A lone arginine supplies the only positive charge in this site on a Phaseolus vulgaris protein, the bifunctional inhibitor/plant lipid transfer protein/seed storage helical domain-containing protein. The binder is an antibody Fv. All structures and outcomes here are computed, so they are plausible but untested by experiment.

Target: MVWPTRLSEGQMPASCDEYNPLFSPCVPYLVNPDFGIPSPRCCAGAAQVFGKANNPAAIQKLCTCLVVTMPSLSFKPQKLTQLSAACKIKLLFPIDKCIKA

Starting design: VH: EVQLVQSGAEVKKPGESLKISCKGSGYTFTHYSMHWVRQAPGQRLEWMGSISSYTGVPAYNQKFKDRFVFSLDTSVSTAYLQISSLKAEDTAVYYCARGDSSDLEYWGQGTTVTVSS VL: DIQMTQSPSSVSASVGDRVTITCSASQGTYNYVNWYQQKPGKAPKLLIYHATDLESGVPSRFSGSGSGTDFTLTISSLQPEDFATYYCQYALTLPYTFGGGTKLEIK

Structure prediction before any mutation:
């Protein structure tokens, strides 16, 4: 798999276009260590995003988006794991493994 | 629906202290951070910082980490801004605001603080 | 810290005019830029979040555009109640920062 390597600072990659409107409310929670709980708008969007990741191809697409965005945004992997629990979303795959692998 | 109601206007002398309250209603108080925003007369809005209603941990804009203290009383769904050793330059309107983490959707009516001799 | 530069600082316009206000960030924002309206003596009111998303209850004559570092608030047909000061705000990483404001005056 060839990753996009020309991500401009301050812009989201086109590979995330499907997810951006739904997941964008979560990014402030993911990047700020002082925010302790995701907002309701974040949780609603995350439920839809994670709900789409219900087969291997969909999981890989989401993982690809997360891998491209993490270095630029300095996501905390622990917060990504905590997001599903805090929003009470049943996660069908180990999302933190996407970004480590 | 969602309301933030702040305590009334304050007229103070330099050196005194005050504590502004911001009572939230119409939502689960511990699910949203509370932000404080200052506006001196004729000036732009300034973000002072926030406090997580869930953890109680404040995050201050470095400009405001001296003499300004954020606190909470979750039993009455209220956030507080305490200002000590008041100076004339503290004259401003102080707003509390609740955001969906990054956007400030709901604002209190503002508390006018006047510091003069 | 990311600085937000608004222009113009003031604009005079007539009812029915199309008005545009710009905001430029010193660094990339990932489009976490909000727009607020503030009338004299009142708290700010959120109009646009995440650069382009219209807040619930805000009239559709307001729109946000732009990406990265350059953002625009547009009022497609100015109404008398739109006389106010408008602020952009960077709101992803702390500290959040506001632009200097644009005072919209009616001729």
């Amino acid at each position: 798999m060839v990753w996009p390597t020309r991500l401009s600072e301050g812009q989201m990659p086109a590979s995330c276009d499907e997810y951006n409107p739904l997941f964008s409310p979560c990014v402030p929670y993911l990047v700020n260590p002082d925010f302790g709980i995701p907002s309701p708008r974040c949780c609603a969007g995350a439920a839809q995003v994670f709900g789409k990741a219900n087969n291997p191809a969909a999981i890989q697409k989401l993982c690809t988006c997360l891998v491209v965005t993490m270095p630029s945004l300095s996501f905390k992997p622990q917060k990504l794991t905590q997001l599903s629990a805090a929003c009470k979303i049943k996660l069908l795959f180990p999302i933190d493994k996407c970004i480590k692998a | 629906e969602v309301q933030l109601v702040q305590s009334g206007a304050e007229v103070k002398k330099p050196g005194e202290s005050l504590k502004i309250s911001c009572k939230g209603s119409g939502y689960t108080f511990t699910h949203y951070s509370m932000h404080w925003v200052r506006q001196a007369p004729g000036q732009r809005l300034e973000w002072m910082g926030s406090i997580s209603s869930y953890t109680g941990v404040p995050a201050y804009n470095q400009k405001f980490k001296d003499r300004f203290v954020f606190s909470l009383d979750t039993s009455v769904s209220t956030a507080y801004l305490q200002i000590s050793s008041l100076k004339a330059e503290d004259t401003a309107v102080y707003y509390c605001a609740r955001g969906d983490s990054s956007d400030l959707e709901y604002w209190g009516q503002g508390t006018t603080v006047t510091v003069s001799s | 810290d990311i600085q937000m530069t608004q222009s113009p600082s003031s604009v005079s316009a007539s009812v029915g005019d199309r008005v545009t206000i710009t905001c430029s960030a010193s660094q990339g924002t990932y489009n976490y830029v909000n727009w607020y309206q503030q009338k004299p003596g009142k708290a700010p009111k959120l109009l646009i979040y995440h650069a382009t998303d219209l807040e619930s209850g805000v009239p559709s004559r307001f729109s946000g555009s732009g990406s990265g570092t350059d953002f625009t608030l547009t009022i497609s047909s100015l109404q008398p109640e739109d006389f106010a000061t408008y602020y952009c705000q960077y709101a992803l990483t702390l500290p959040y920062t506001f632009g200097g404001g644009t005072k919209l005056e009616i001729k």

Binder residues are marked HC (heavy chain) or LC (light chain), and unmarked residues are the target's. Numbering is sequential along each chain. The baseline is the best design so far, initially the starting one.

## Variant 1

HC Asp103 pairs with Arg41, and LC Gly28 grazes Glu9 and Gly10. LC Tyr32 lies against Ser24, Val27 and Pro28, hydrogen-bonding to Ser24's backbone. What does HC Asp103Glu + LC Gly28Tyr + LC Tyr32Arg do?

Result: The modelled interaction gets weaker. The pose shifts, preserving the salt bridge and backbone bond, but LC Arg32 misses Pro28, which may prefer a flat ring.

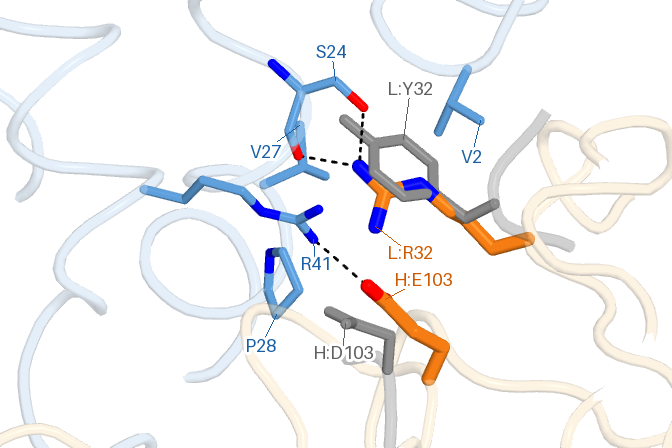
LC Tyr32Arg and HC Asp103Glu (old side chains gray, new orange) with target Ser24, Pro28 and Arg41 (blue). Throughout, dashed lines are the polar contacts of just the one model drawn; some don't hold up in repeat predictions, and the text doesn't count them.

## Variant 2

HC Tyr32 rests on Pro40, HC Asp103 meets Arg41, and LC Tyr32 covers the Ser24 helix. How does HC Tyr32Lys + HC Asp103Asn + LC Tyr32Ala fare?

Result: It is predicted to bind far worse. No reliable pose emerges; removing two rings and a salt bridge together probably costs too much.

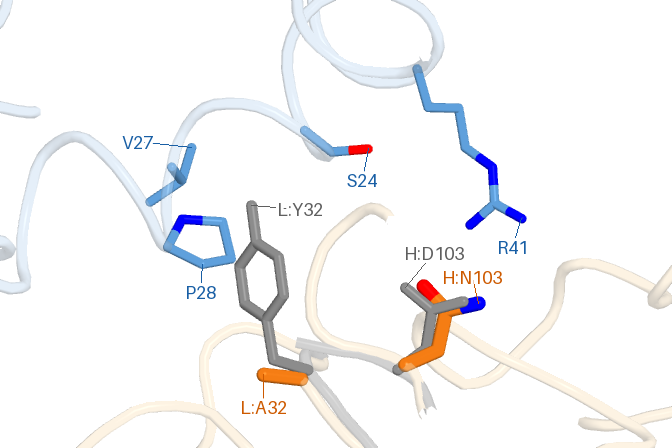
LC Tyr32Ala and HC Asp103Asn, overlaid on the baseline pose, with Ser24, Pro28 and Arg41.

## Variant 3

HC His31 brushes Ile37, while HC Val57 has no lasting contact. What follows from HC His31Asp + HC Val57Lys?

Result: Predicted affinity is essentially unchanged, and the baseline stays. HC Asp31 meets Pro40, and HC Lys57 forms a salt bridge with Asp34, perhaps only repaying the cost of shedding water.

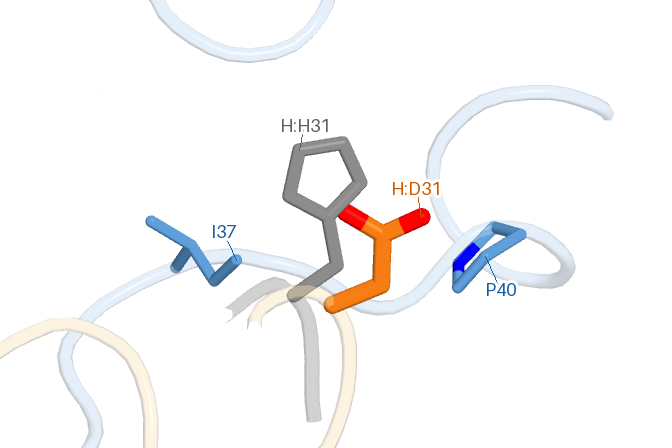
HC His31Asp beside Ile37 and Pro40.

## Variant 4

LC Tyr32 covers the Ser24 helix, framework LC Tyr49 leans on Arg41, and LC Tyr96 skims Asn32 and Phe35. What about LC Tyr32Ser + LC Tyr49Met + LC Tyr96Asp?

Result: The combination is computed to be highly unfavorable. The binder cannot be placed with confidence, plausibly because so much aromatic surface disappears.

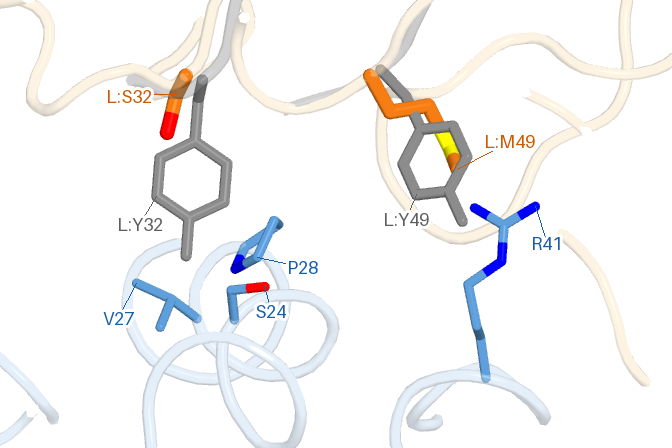
LC Tyr32Ser and LC Tyr49Met, overlaid on the baseline pose, with Ser24, Pro28 and Arg41.

## Variant 5

HC Glu105 pairs with Arg41, LC Asn31 grazes Gly10, and LC Tyr32 bonds to Ser24. How does HC Glu105Ser + LC Asn31Asp + LC Tyr32Asp compare?

Result: It is expected to reduce affinity sharply. The pose is uncertain, but a carboxylate seems ill suited to nonpolar Val27 and Pro28.

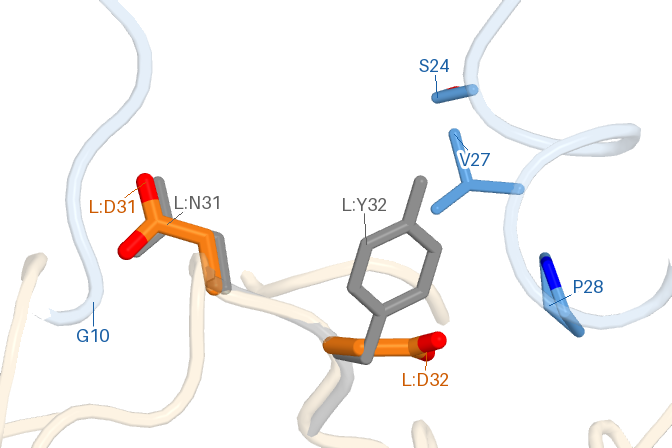
LC Tyr32Asp and LC Asn31Asp, overlaid on the baseline pose, with Gly10, Val27 and Pro28.

## Variant 6

In CDR-H2, HC Ser50 skims Phe35, HC Ser52 brushes Asp34 and Gly36, and HC Tyr54 rests on Ile37. What happens with HC Ser50Asn + HC Ser52Ala + HC Tyr54Phe?

Result: The modelled interaction is about the same, so the baseline stands. HC Ala52 settles against Gly36 and Ile37, while HC Phe54 loosens and Arg41 loses contacts. These changes may cancel.

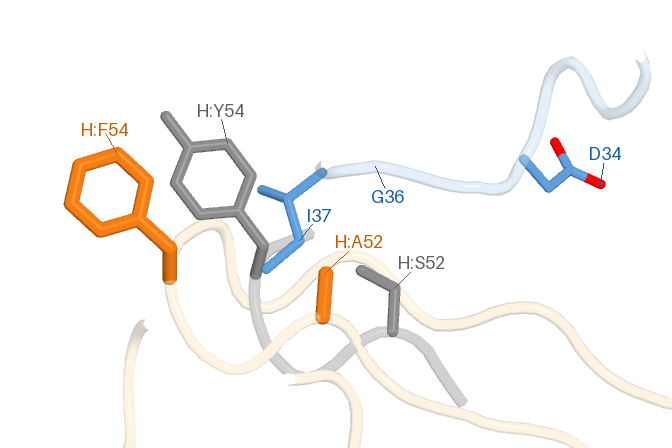
HC Ser52Ala and HC Tyr54Phe near Asp34, Gly36 and Ile37.

## Variant 7

HC Pro58 makes no consistent contact, and LC Thr93 in CDR-L3 just reaches Val31 and Asn32. What does HC Pro58Thr + LC Thr93Arg do?

Result: The pair is predicted to stabilize the complex and joins the baseline. LC Arg93 lies along Val31 and hydrogen-bonds to Leu73's backbone, while HC Thr58 grazes Asp34. Arginine's reach, with new backbone bonds to Asn32 and Ser39 elsewhere, may outweigh lost salt bridges to Arg41.

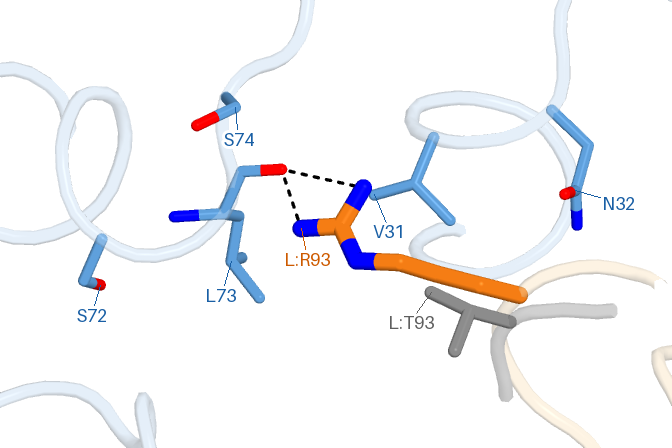
LC Thr93Arg with Val31, Asn32 and Leu73.

## Variant 8

HC Ser102 and LC Tyr32 both touch Pro28, the tyrosine also bonding to Ser24. How does HC Ser102Tyr + LC Tyr32Trp fare?

Result: The modelled interaction gets much weaker. LC Trp32 still covers Val27 and Pro28 but loses its hydrogen bond, while HC Tyr102 reaches Ser24, Pro25 and Arg41. The bulky rings may compete for the same helix.

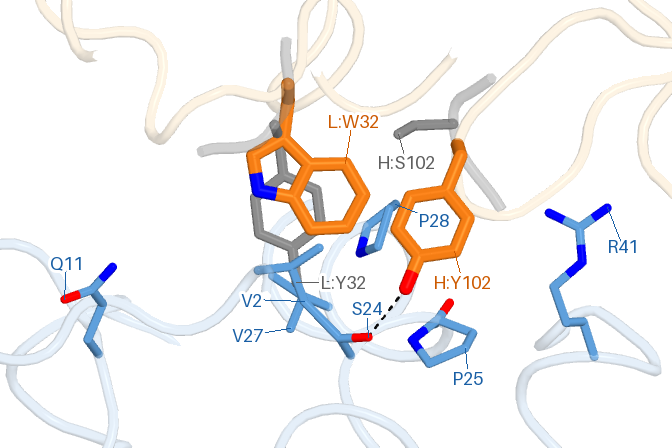
LC Tyr32Trp and HC Ser102Tyr around Ser24, Pro25, Pro28 and Arg41.

## Variant 9

HC Ser102 sits against Pro28, and LC Arg93 engages Val31 and Leu73. What follows from HC Ser102Asp + LC Arg93Thr?

Result: This variant is predicted to bind much worse. It has no dependable pose; likely costs are a charge beside Pro28 and the missing arginine.

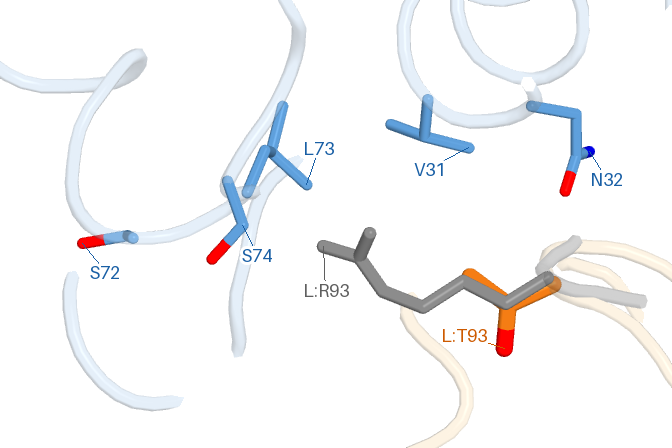
LC Arg93Thr near Val31 and Leu73.

## Variant 10

HC Val57 touches Asp34, LC Leu92 fits against Val27, Pro28 and Val31, and LC Tyr96 skims Phe35. What about HC Val57His + LC Leu92Tyr + LC Tyr96Phe?

Result: The set is computed to be unfavorable. LC Phe96 closes on Phe35, but HC His57 eases off Asp34 and LC Tyr92 trades Pro28 for Leu73. Leucine may fit the helix better.

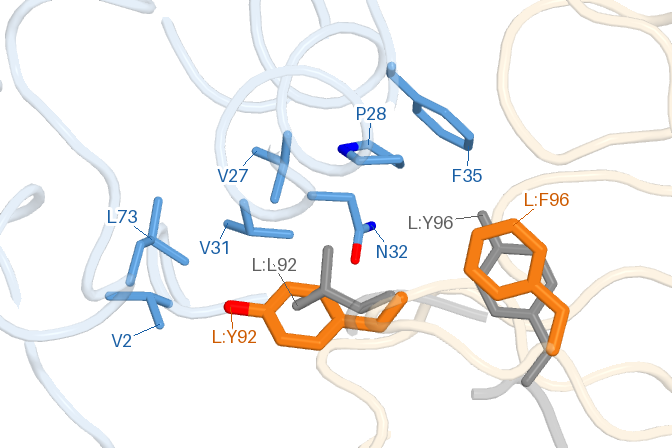
LC Leu92Tyr and LC Tyr96Phe with Pro28, Val31, Phe35 and Leu73.

## Variant 11

HC Val57 touches Asp34, LC Asn31 lacks a regular partner, and LC Leu94 meets Asn32 and Phe35. How does HC Val57Lys + LC Asn31His + LC Leu94Tyr compare?

Result: These replacements are expected to enhance affinity and are carried forward. HC Lys57 pairs with Asp34 and reaches Gly36, LC His31 grazes Thr5, and LC Tyr94 keeps leucine's contacts. The same lysine brings no net gain in variant 3, so the light-chain changes may contribute, perhaps through aromatic packing with Phe35.

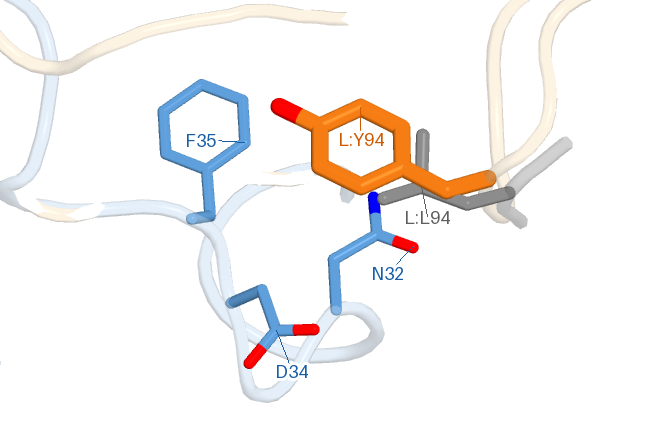
LC Leu94Tyr beside Asn32, Asp34 and Phe35.

## Variant 12

HC Ser101 hydrogen-bonds to Pro25's backbone, and LC Arg93 to Leu73's. What happens with HC Ser101Met + LC Arg93Thr?

Result: The pair is predicted to destabilize the complex severely. Both bonds vanish and the pose moves, putting HC Met101 against Pro28 and Phe35. Nonpolar contact apparently cannot substitute for these anchors.

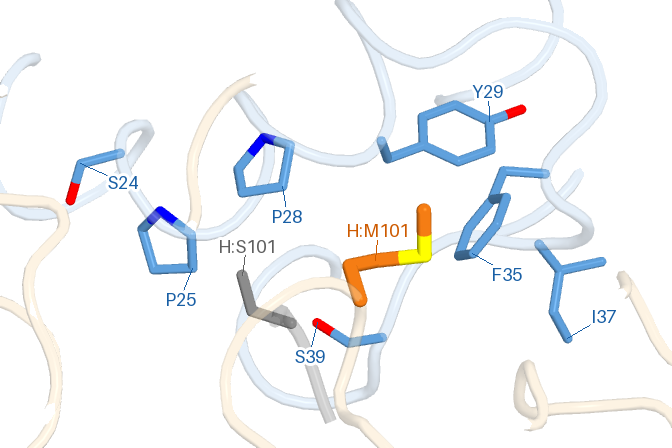
HC Ser101Met among Pro25, Pro28 and Phe35.

## Variant 13

LC His31 grazes Thr5, LC Tyr32 grips the Ser24 helix, and LC His50 brushes Ser24. What does LC His31Trp + LC Tyr32Val + LC His50Tyr do?

Result: It is expected to reduce affinity greatly. LC Trp31 engages Val2, Trp3 and Pro4, but LC Tyr50 makes only glancing contact and LC Val32 loses hold of the helix, probably the main cost.

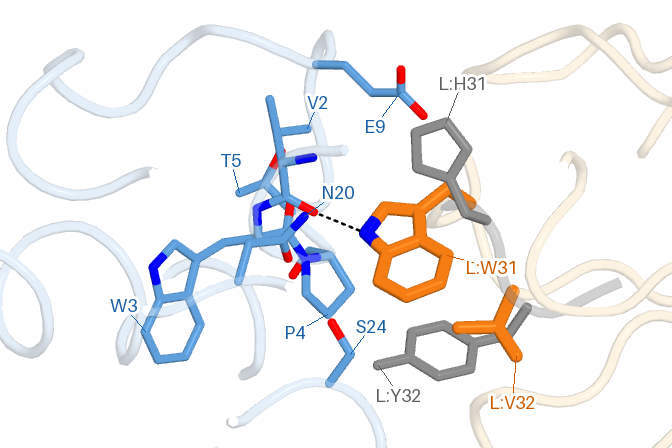
LC His31Trp and LC Tyr32Val with Val2, Trp3, Pro4 and Ser24.

## Variant 14

HC Ser101 bonds to Pro25, while LC Tyr96 skims Pro28, Asn32 and Phe35. How does HC Ser101Ile + LC Tyr96Asn fare?

Result: The modelled interaction gets far weaker. HC Ile101 meets Pro28 and Tyr29, LC Asn96 disengages, and the shifted pose loses the Asp34 salt bridge and a bond to Ser39. HC position 101 again seems to need something small and polar.

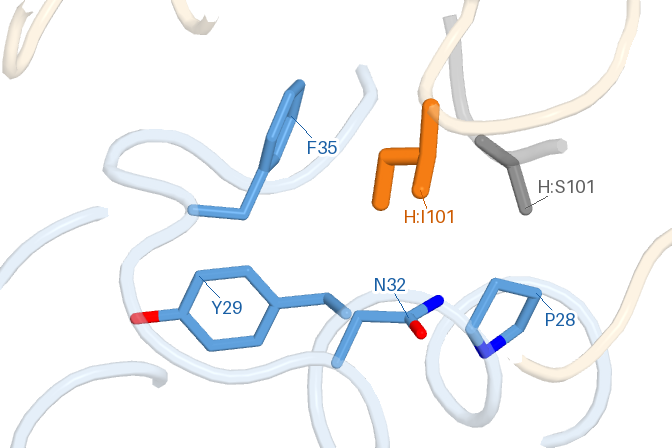
HC Ser101Ile near Pro28 and Tyr29, with the baseline binder overlaid on the new pose.

## Variant 15

HC His31 grazes Pro40, HC Tyr54 rests on Ile37, and HC Gly99 has no lasting contact. What follows from HC His31Asp + HC Tyr54Gly + HC Gly99Ala?

Result: The variant is predicted to bind better and becomes the baseline. HC Asp31 only brushes Ile37 and Pro40, and the other two hold no contact, so direct contacts leave the gain unexplained. The effect may be indirect: HC Ser101 regains a backbone bond to Ser39, and LC His50 settles against Ser24.

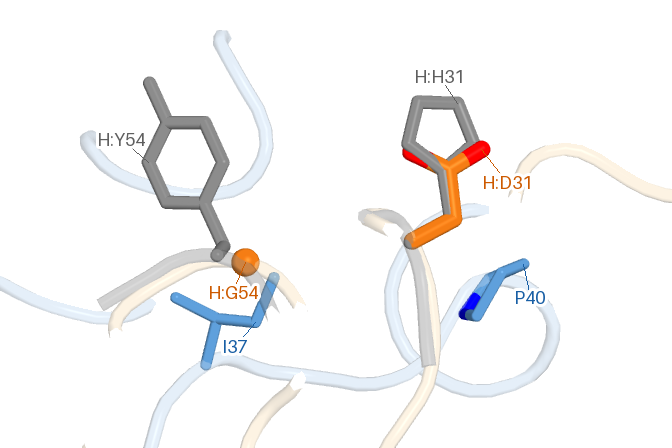
HC His31Asp and HC Tyr54Gly near Ile37 and Pro40.

## The design and its interface

The overall best combines variants 7, 11 and 15 and is predicted to bind far better than the start, with a confidently modelled interface.

Final design: VH: EVQLVQSGAEVKKPGESLKISCKGSGYTFTDYSMHWVRQAPGQRLEWMGSISSGTGKTAYNQKFKDRFVFSLDTSVSTAYLQISSLKAEDTAVYYCARADSSDLEYWGQGTTVTVSS VL: DIQMTQSPSSVSASVGDRVTITCSASQGTYHYVNWYQQKPGKAPKLLIYHATDLESGVPSRFSGSGSGTDFTLTISSLQPEDFATYYCQYALRYPYTFGGGTKLEIK

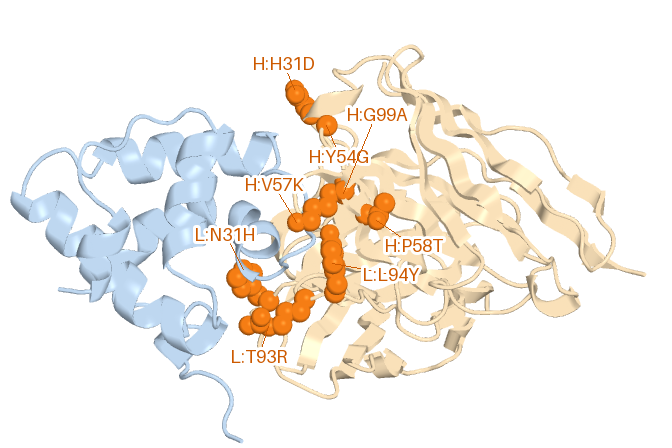
The final complex, target pale blue and binder pale orange, with side chains that differ from the start as orange spheres.

Because replacements always come in groups, individual preferences are inferences. On the helix carrying Ser24, Val27, Pro28 and Val31, the predictions favor nonpolar packing combined with hydrogen bonds to the target's backbone. LC Tyr32 offers both, LC Leu92 adds a branched aliphatic fit, and the long LC Arg93 reaches across to Leu73. LC Tyr30 and LC Tyr94 lay rings against Leu73 and Phe35, respectively.

In the heavy chain, the predictions favor small polar residues at HC Ser101 and HC Ser102, with acidic HC Asp100, HC Asp103 and HC Glu105 around Arg41. HC Tyr32 covers Pro40, and HC Lys57 lies beside Asp34. They argue against replacing LC Tyr32, shortening LC Arg93, or adding bulk or charge at those two serines, even when new contacts appear in return.